Scientist: The target is maltose O-acetyltransferase from Streptococcus mitis, possibly just one domain, and the binder is a nanobody, numbered sequentially.

Target: MISEYQKMIAGEVYRPSDPELRALAQASRQKQSAFNKEEDPLKWAEIIKDWFGSTGQNLYINPRLVVNYGVNIHLGENFYSNWNLTMLDVCPIRIGDNAMIGPNCQFLTPLHPLDPQERNSASLLLSEIISGLEEVSLSFLE

Starting binder: QVQLQESGGGLVQAGGSLRLSCAASGNISSADNIGWYRQAPGKEREFVAAIDLADDTRYADSVKGRFTISRDNAKNTVYLQMNSLKPEDTAVYYCASVGSAYWGQGTQVTVSS

Structure prediction before any mutation:
């Protein structure tokens, strides 16, 4: 029996109102709020490491950060992002080592068809697409 | 052995200025994400200012408008210009490579009233 979480990360039709998914989203909102209120860059990294699915070392993510779940995000080593990073991790987002992300960047997993009943009675987790395009820079350390 | 070395601390009267330097060496570059922290007696170490690898700066609310972080990558050095100093700025000031867990040894700043 496939959970709604497994359907979601597989890119299949799923129910966002499922209790497990709502709990994950609520936990994510709490982490996101804590991250976006924190002024100490060392504590930013601690919050992300305790939240995201996996990370490397030497993290630097400037607030403000917006994600769906966080737990579906996997970052490599030496990840840097400037401010207003958006990662809509309905499906897994995997970013390799030495990524240098400019301001206002968005990583959007594909929108999935929702169960028709959920579409009529529940709100979508994804926000509208931001019009700004951002620079993505990569550095290789091998 | 020491990859971050602070200097420029000292005794200064309230309202005065000091400029701290953080010389990076070894595997640490002043062009990375570098921060200044401070620890007053009996208090936890607290964030002061940071400059990230894209040259964006951030400041704790308690120092905004008075302190300025900058760097000179040709000298592999990060600076903290501290103006309008107050007695509550008295602390040991540390520089750190954010995310790499490397800390300097600290420099004492004492602001007399």

What is the site like?

Colleague: The binder's framework meets the target's helical P41 and L42, while its CDR loops reach strand residues N58, Y60 and Y80. All structures and outcomes here are computed, not measured.

Scientist: The binder's CDR2 residue L53 rests against target Y80 and M100. Any binding penalty from L53E?

Colleague: Yes, a predicted penalty. The pose shifts, E53 meets target W83, and binder D52 loses target Y80. A charge probably suits that greasy patch poorly.

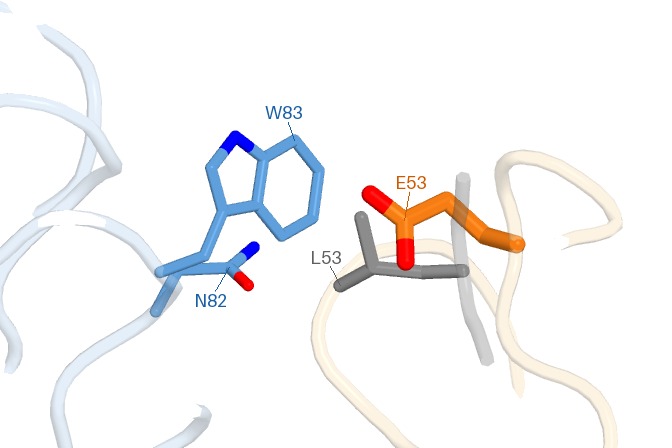
L53E near target N82 and W83, with the old side chain gray (overlaid on the new pose), the new orange and the target blue. These views use one predicted model apiece and draw its polar contacts as dashes; some don't hold up in repeat predictions, and the text doesn't count them.

Scientist: Binder S29, in CDR1, has no steady contact, while L53 and A54 touch target Y80. Could S29Y, L53M and A54S loosen the grip?

Colleague: No, the predicted grip tightens, and this becomes the running best. Y29 reaches target N78 and N98, M53 keeps leucine's contacts, and S54 hydrogen-bonds to Y80. Broader coverage may explain it.

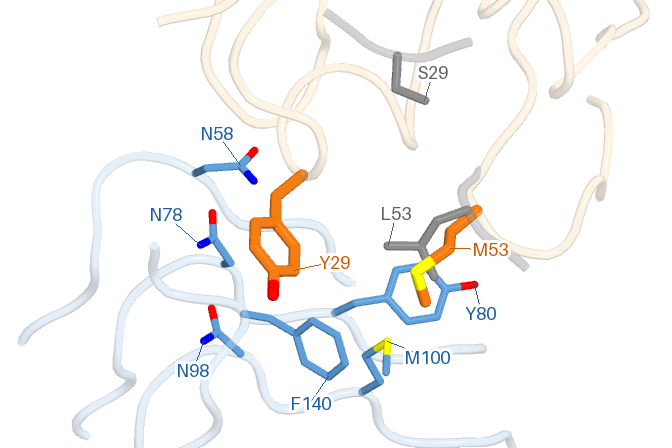
L53M and S29Y with target N78, Y80, N98 and M100.

Scientist: Binder N33, D52 and V98 all touch target Y60, and D52 hydrogen-bonds to target N62 and Y80. Do N33V, D52V and V98S make a better or worse binder?

Colleague: A far worse one, as modelled. The pose shifts, V52 cannot make those bonds, and S98 merely grazes target L42. Lost polar anchoring may contribute.

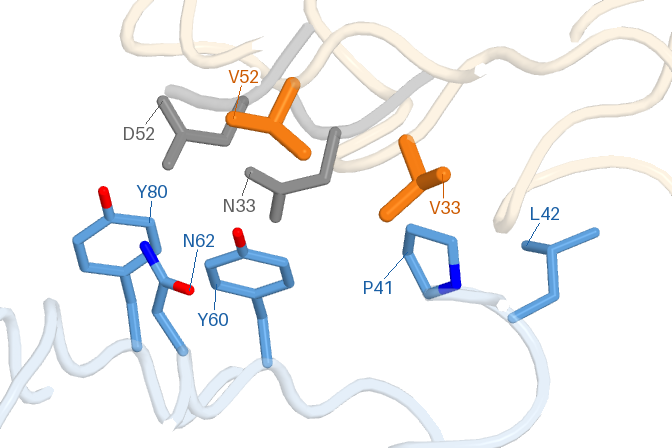
D52V and N33V with target Y60, N62 and Y80.

Scientist: What consequence do N33F, R58I and V98L have? Binder N33 and V98 flank target Y60; R58 touches target W44 and bonds to N62.

Colleague: Predicted binding becomes much weaker. F33 and L98 add contacts, but I58 loses the N62 bond, and binder S54 its bond to target Y80. Extra bulk may disturb the fit.

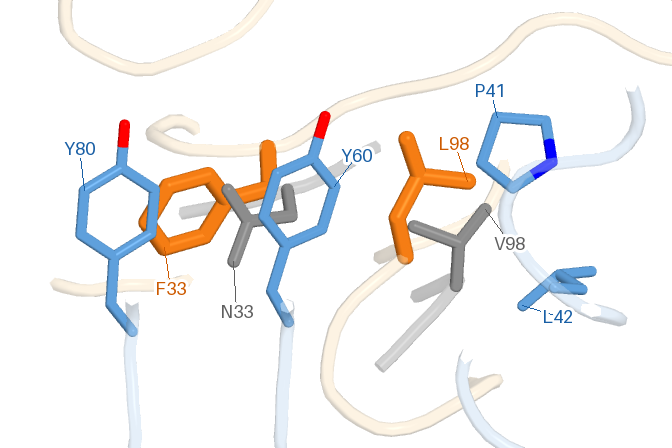
V98L and N33F with target P41, L42, Y60 and Y80.

Scientist: Binder S54 bonds to target Y80, and V98, in CDR3, sits against target P41 and Y60. Could S54R with V98A boost affinity?

Colleague: No, predicted binding falls sharply. No reliable pose emerges, so contacts cannot explain it. Arginine might crowd the site, or alanine leave a gap.

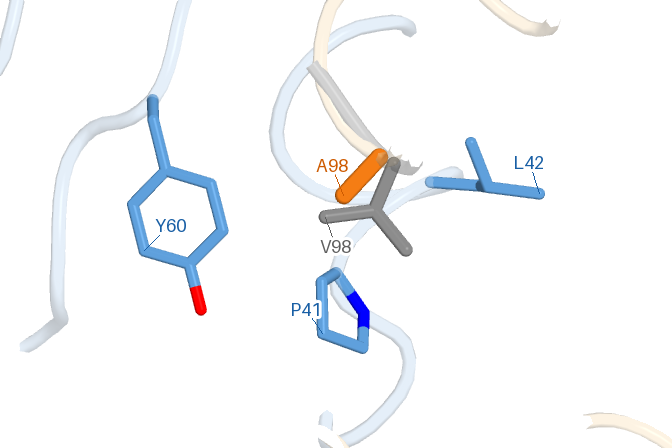
V98A with target P41, L42 and Y60.

Scientist: Before I order N33L with D52E, do they hurt binding? Both original residues lie against target Y60.

Colleague: Yes, predicted binding suffers badly. In a shifted pose, L33 meets target P41 and W44, and E52 only brushes N62. Glutamate keeps the charge but may be too long for aspartate's hydrogen bonds.

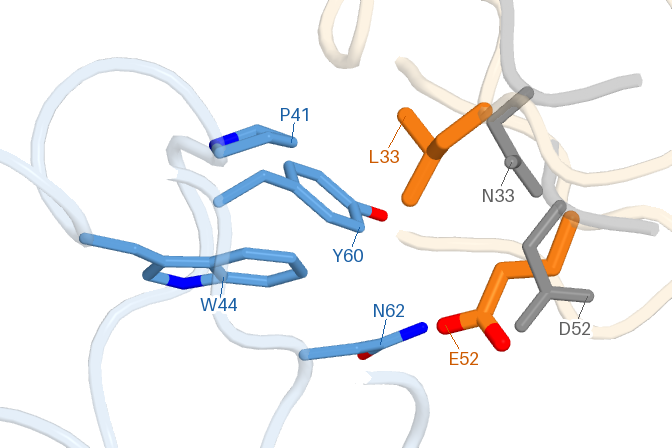
D52E and N33L with target P41, W44, Y60 and N62, old binder overlaid.

Scientist: Binder Y29 contacts target N78 and N98. Any penalty from reverting it with Y29S?

Colleague: Yes, the prediction worsens. Serine makes no steady contact, probably lacking the reach. This isolates tyrosine as a contributor to the earlier gain.

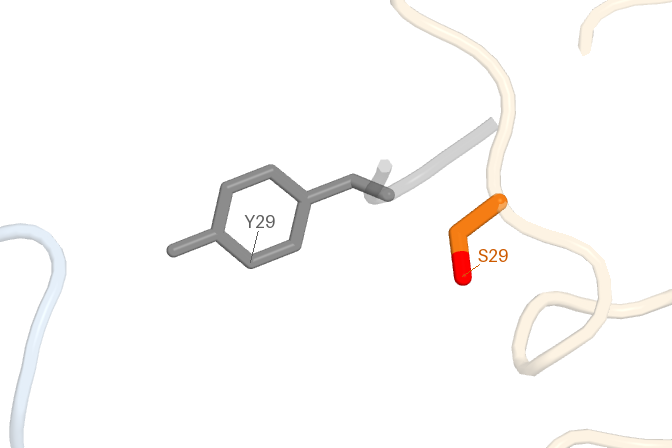
Y29S, old binder overlaid, with no target residue close enough to draw.

Scientist: Could Y29W with A101D cost some grip? Binder Y29 lies on those two asparagines, and A101 grazes target L42.

Colleague: Yes, the modelled grip loosens greatly. W29 bonds through its backbone to target N58 but loses both asparagines, and D101 finds no steady partner. The larger ring may fit poorly, though the added charge could also matter.

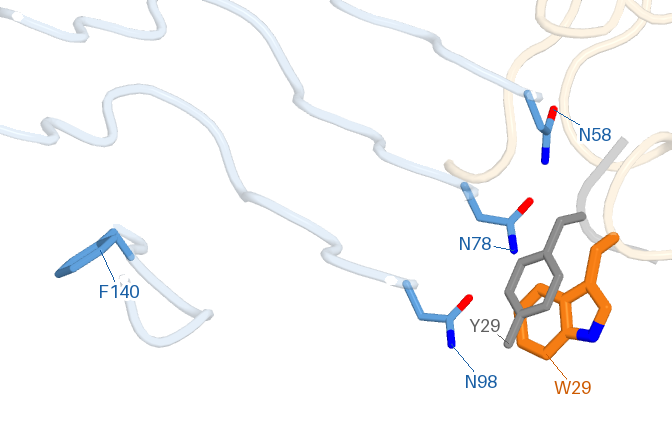
Y29W with target N58, N78 and N98.

Scientist: Binder S30 only brushes target N58, and D56 brushes target N82 and W83. Better or worse with S30H and D56N?

Colleague: Better, by prediction, and the new running best. H30 settles against N58, while N56 hydrogen-bonds to N82 and rests on W83. A neutral amide may suit that aromatic neighbor, but either change could be responsible.

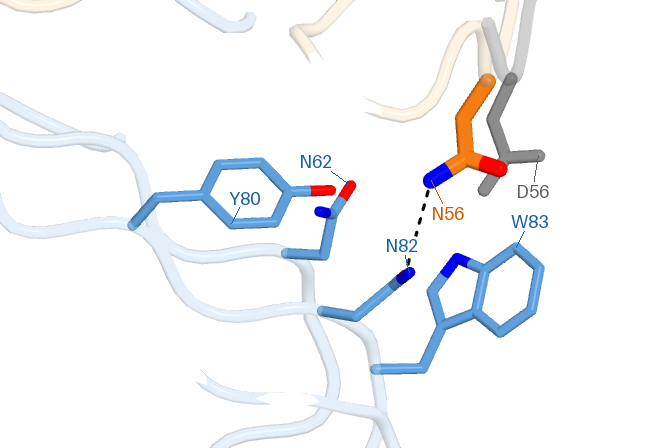
D56N with target N82 and W83.

Scientist: Binder G99 makes backbone hydrogen bonds with target K49 and L59. What does G99Y do?

Colleague: Computed binding becomes far weaker. Y99 touches target N58, L59, Y60 and N78, but the old bonds vanish, and binder H30 and N33 lose their contacts. Glycine probably allows a close backbone approach that a ring obstructs.

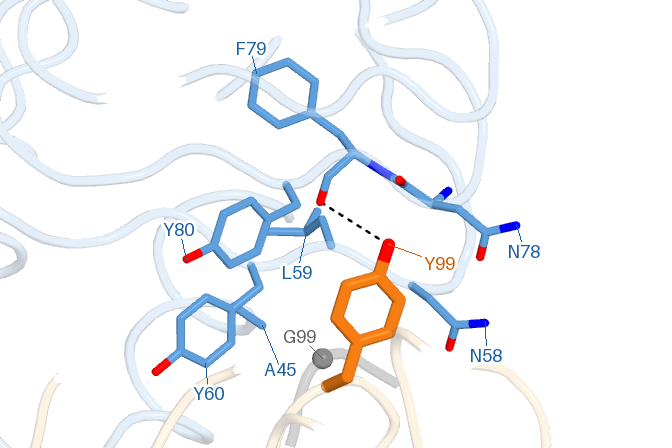
G99Y with target N58, L59, Y60 and N78.

Scientist: Could Y29N, D52I and S100Q boost affinity? Binder Y29 touches target N78 and N98, D52 bonds to target N62 and Y80, and S100 meets target Q57 and N58.

Colleague: No, expected binding drops steeply. The pose shifts, N29 and Q100 have no steady partners, and I52 moves to target P41 and W44. Losing several anchors together probably explains it.

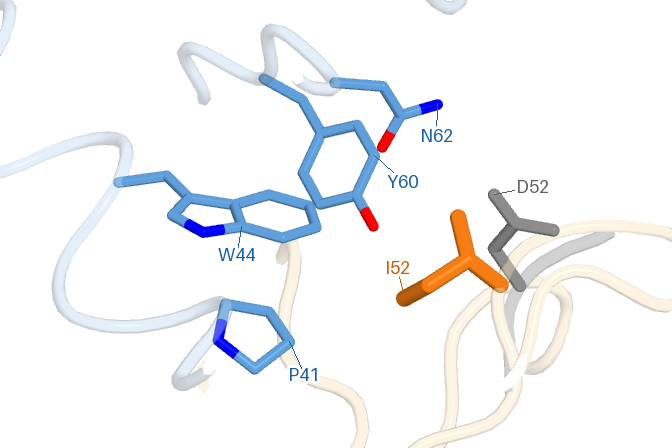
D52I with target P41, W44, Y60 and N62, old binder overlaid.

Scientist: Binder D32, in CDR1, has no steady target contact. Before I order D32Y, does it hurt?

Colleague: No, it is predicted to help, and becomes the running best. Y32 only grazes target M100, but binder Y29 now reaches M100 too, and S54 bonds to target N82. The benefit may be indirect, through better placement of the loops.

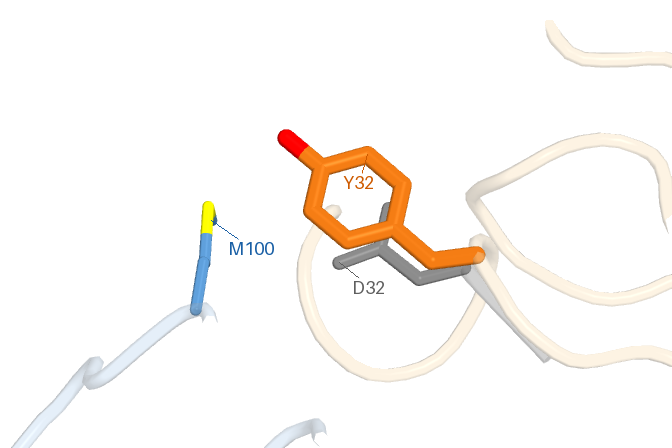
D32Y with target M100.

Scientist: Any penalty from N33G, D52N and N56S? Binder N33 and D52 touch target Y60, and N56 bonds to target N82.

Colleague: Yes, a large predicted one. G33 loses contact, N52 bonds to Y60 instead of target N62 and Y80, and S56 loses N82. Binder Y32 gains contacts while Y29 loses them, suggesting CDR1 rearranges.

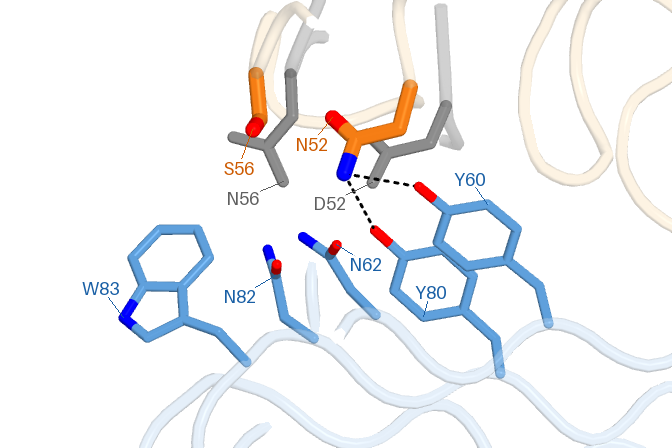
D52N and N56S with target Y60, N62, Y80 and N82.

Scientist: Binder S97 just brushes target N58. Could S97A cost some grip?

Colleague: No, the predicted grip stays about the same, and the running best stands. A97 has no steady contact, so the hydroxyl probably contributes little.

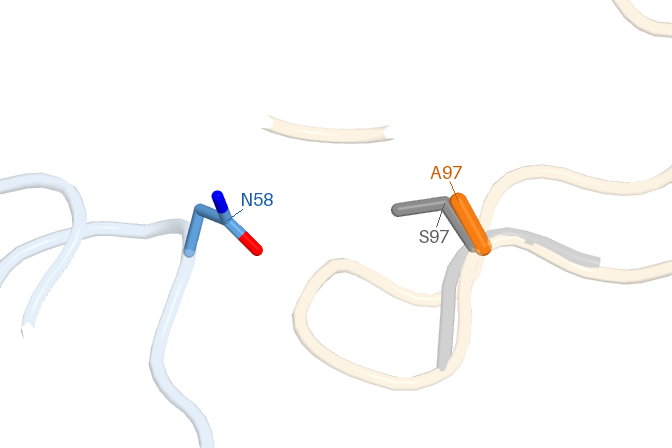
S97A with target N58.

Scientist: Binder R58 lies against target W44. Is R58H better or worse?

Colleague: Neither; it is modelled as comparable and is not kept. Histidine also lies against W44, suggesting either flat side chain can cover the ring.

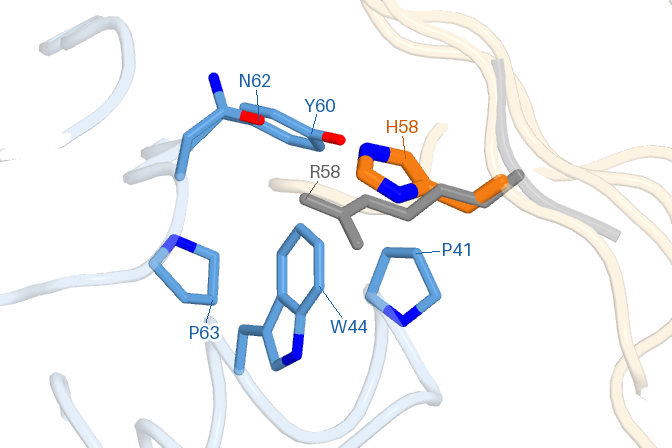
R58H with target W44, Y60 and N62.

Scientist: What follows from Y29D, S97A and A101E? Binder Y29 spans target N78, N98 and M100; S97 and A101 graze target N58 and L42, respectively.

Colleague: Predicted binding weakens. D29 only brushes N58, and A97 and E101 have no steady contacts. Since S97A alone is neutral, the lost ring or added charges are likelier causes.

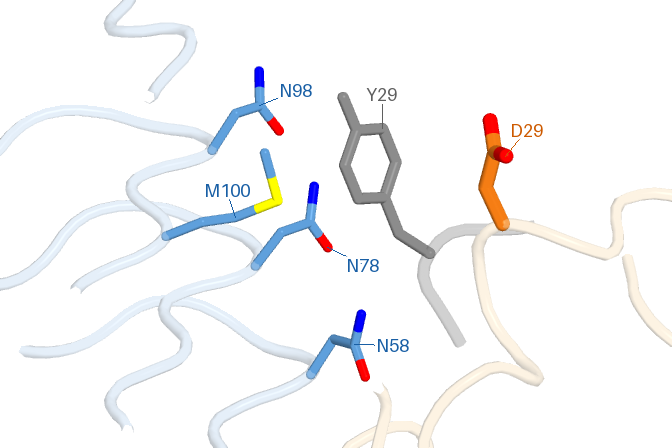
Y29D with target N58, N78, N98 and M100.

Scientist: Which candidate is best overall?

Colleague: The one carrying S29Y, S30H, D32Y, L53M, A54S and D56N, predicted to bind far better than the start, with a confident interface.

Its sequence: QVQLQESGGGLVQAGGSLRLSCAASGNIYHAYNIGWYRQAPGKEREFVAAIDMSDNTRYADSVKGRFTISRDNAKNTVYLQMNSLKPEDTAVYYCASVGSAYWGQGTQVTVSS

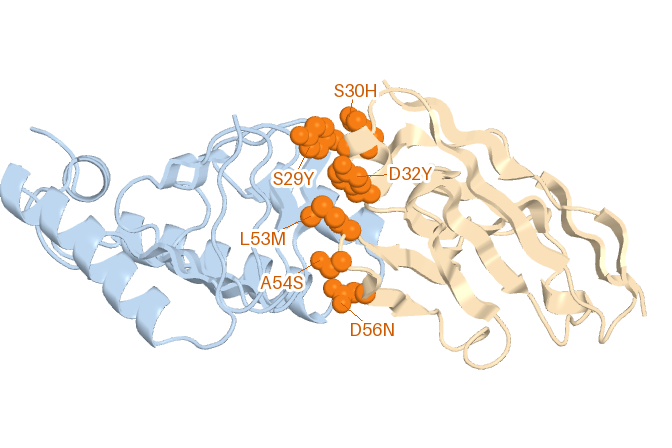
The final complex, target pale blue and binder pale orange, with changed side chains as orange spheres.

Scientist: So what does this target want?

Colleague: The predictions favor tyrosine at binder 29, against target N78 and N98, tyrosine at 32, and glycine at 99, whose backbone pairs with target L59. Around target Y60 and Y80, they favor keeping binder N33, D52 and V98: every candidate altering them fares far worse, though always with several changes at once.

In CDR2, they favor a hydrophobic residue at 53 and compact, neutral hydrogen-bonding residues at 54 and 56, facing target Y80 and N82. Binder H30 covers target N58, while the untested framework residues Y37, F47 and W103 cover target D40 to L42. Positions 58 and 97 tolerate histidine and alanine, respectively. The predictions argue against acid at 53, bulk at 99, and trading the hydrogen bonds of D52 for hydrophobic contact.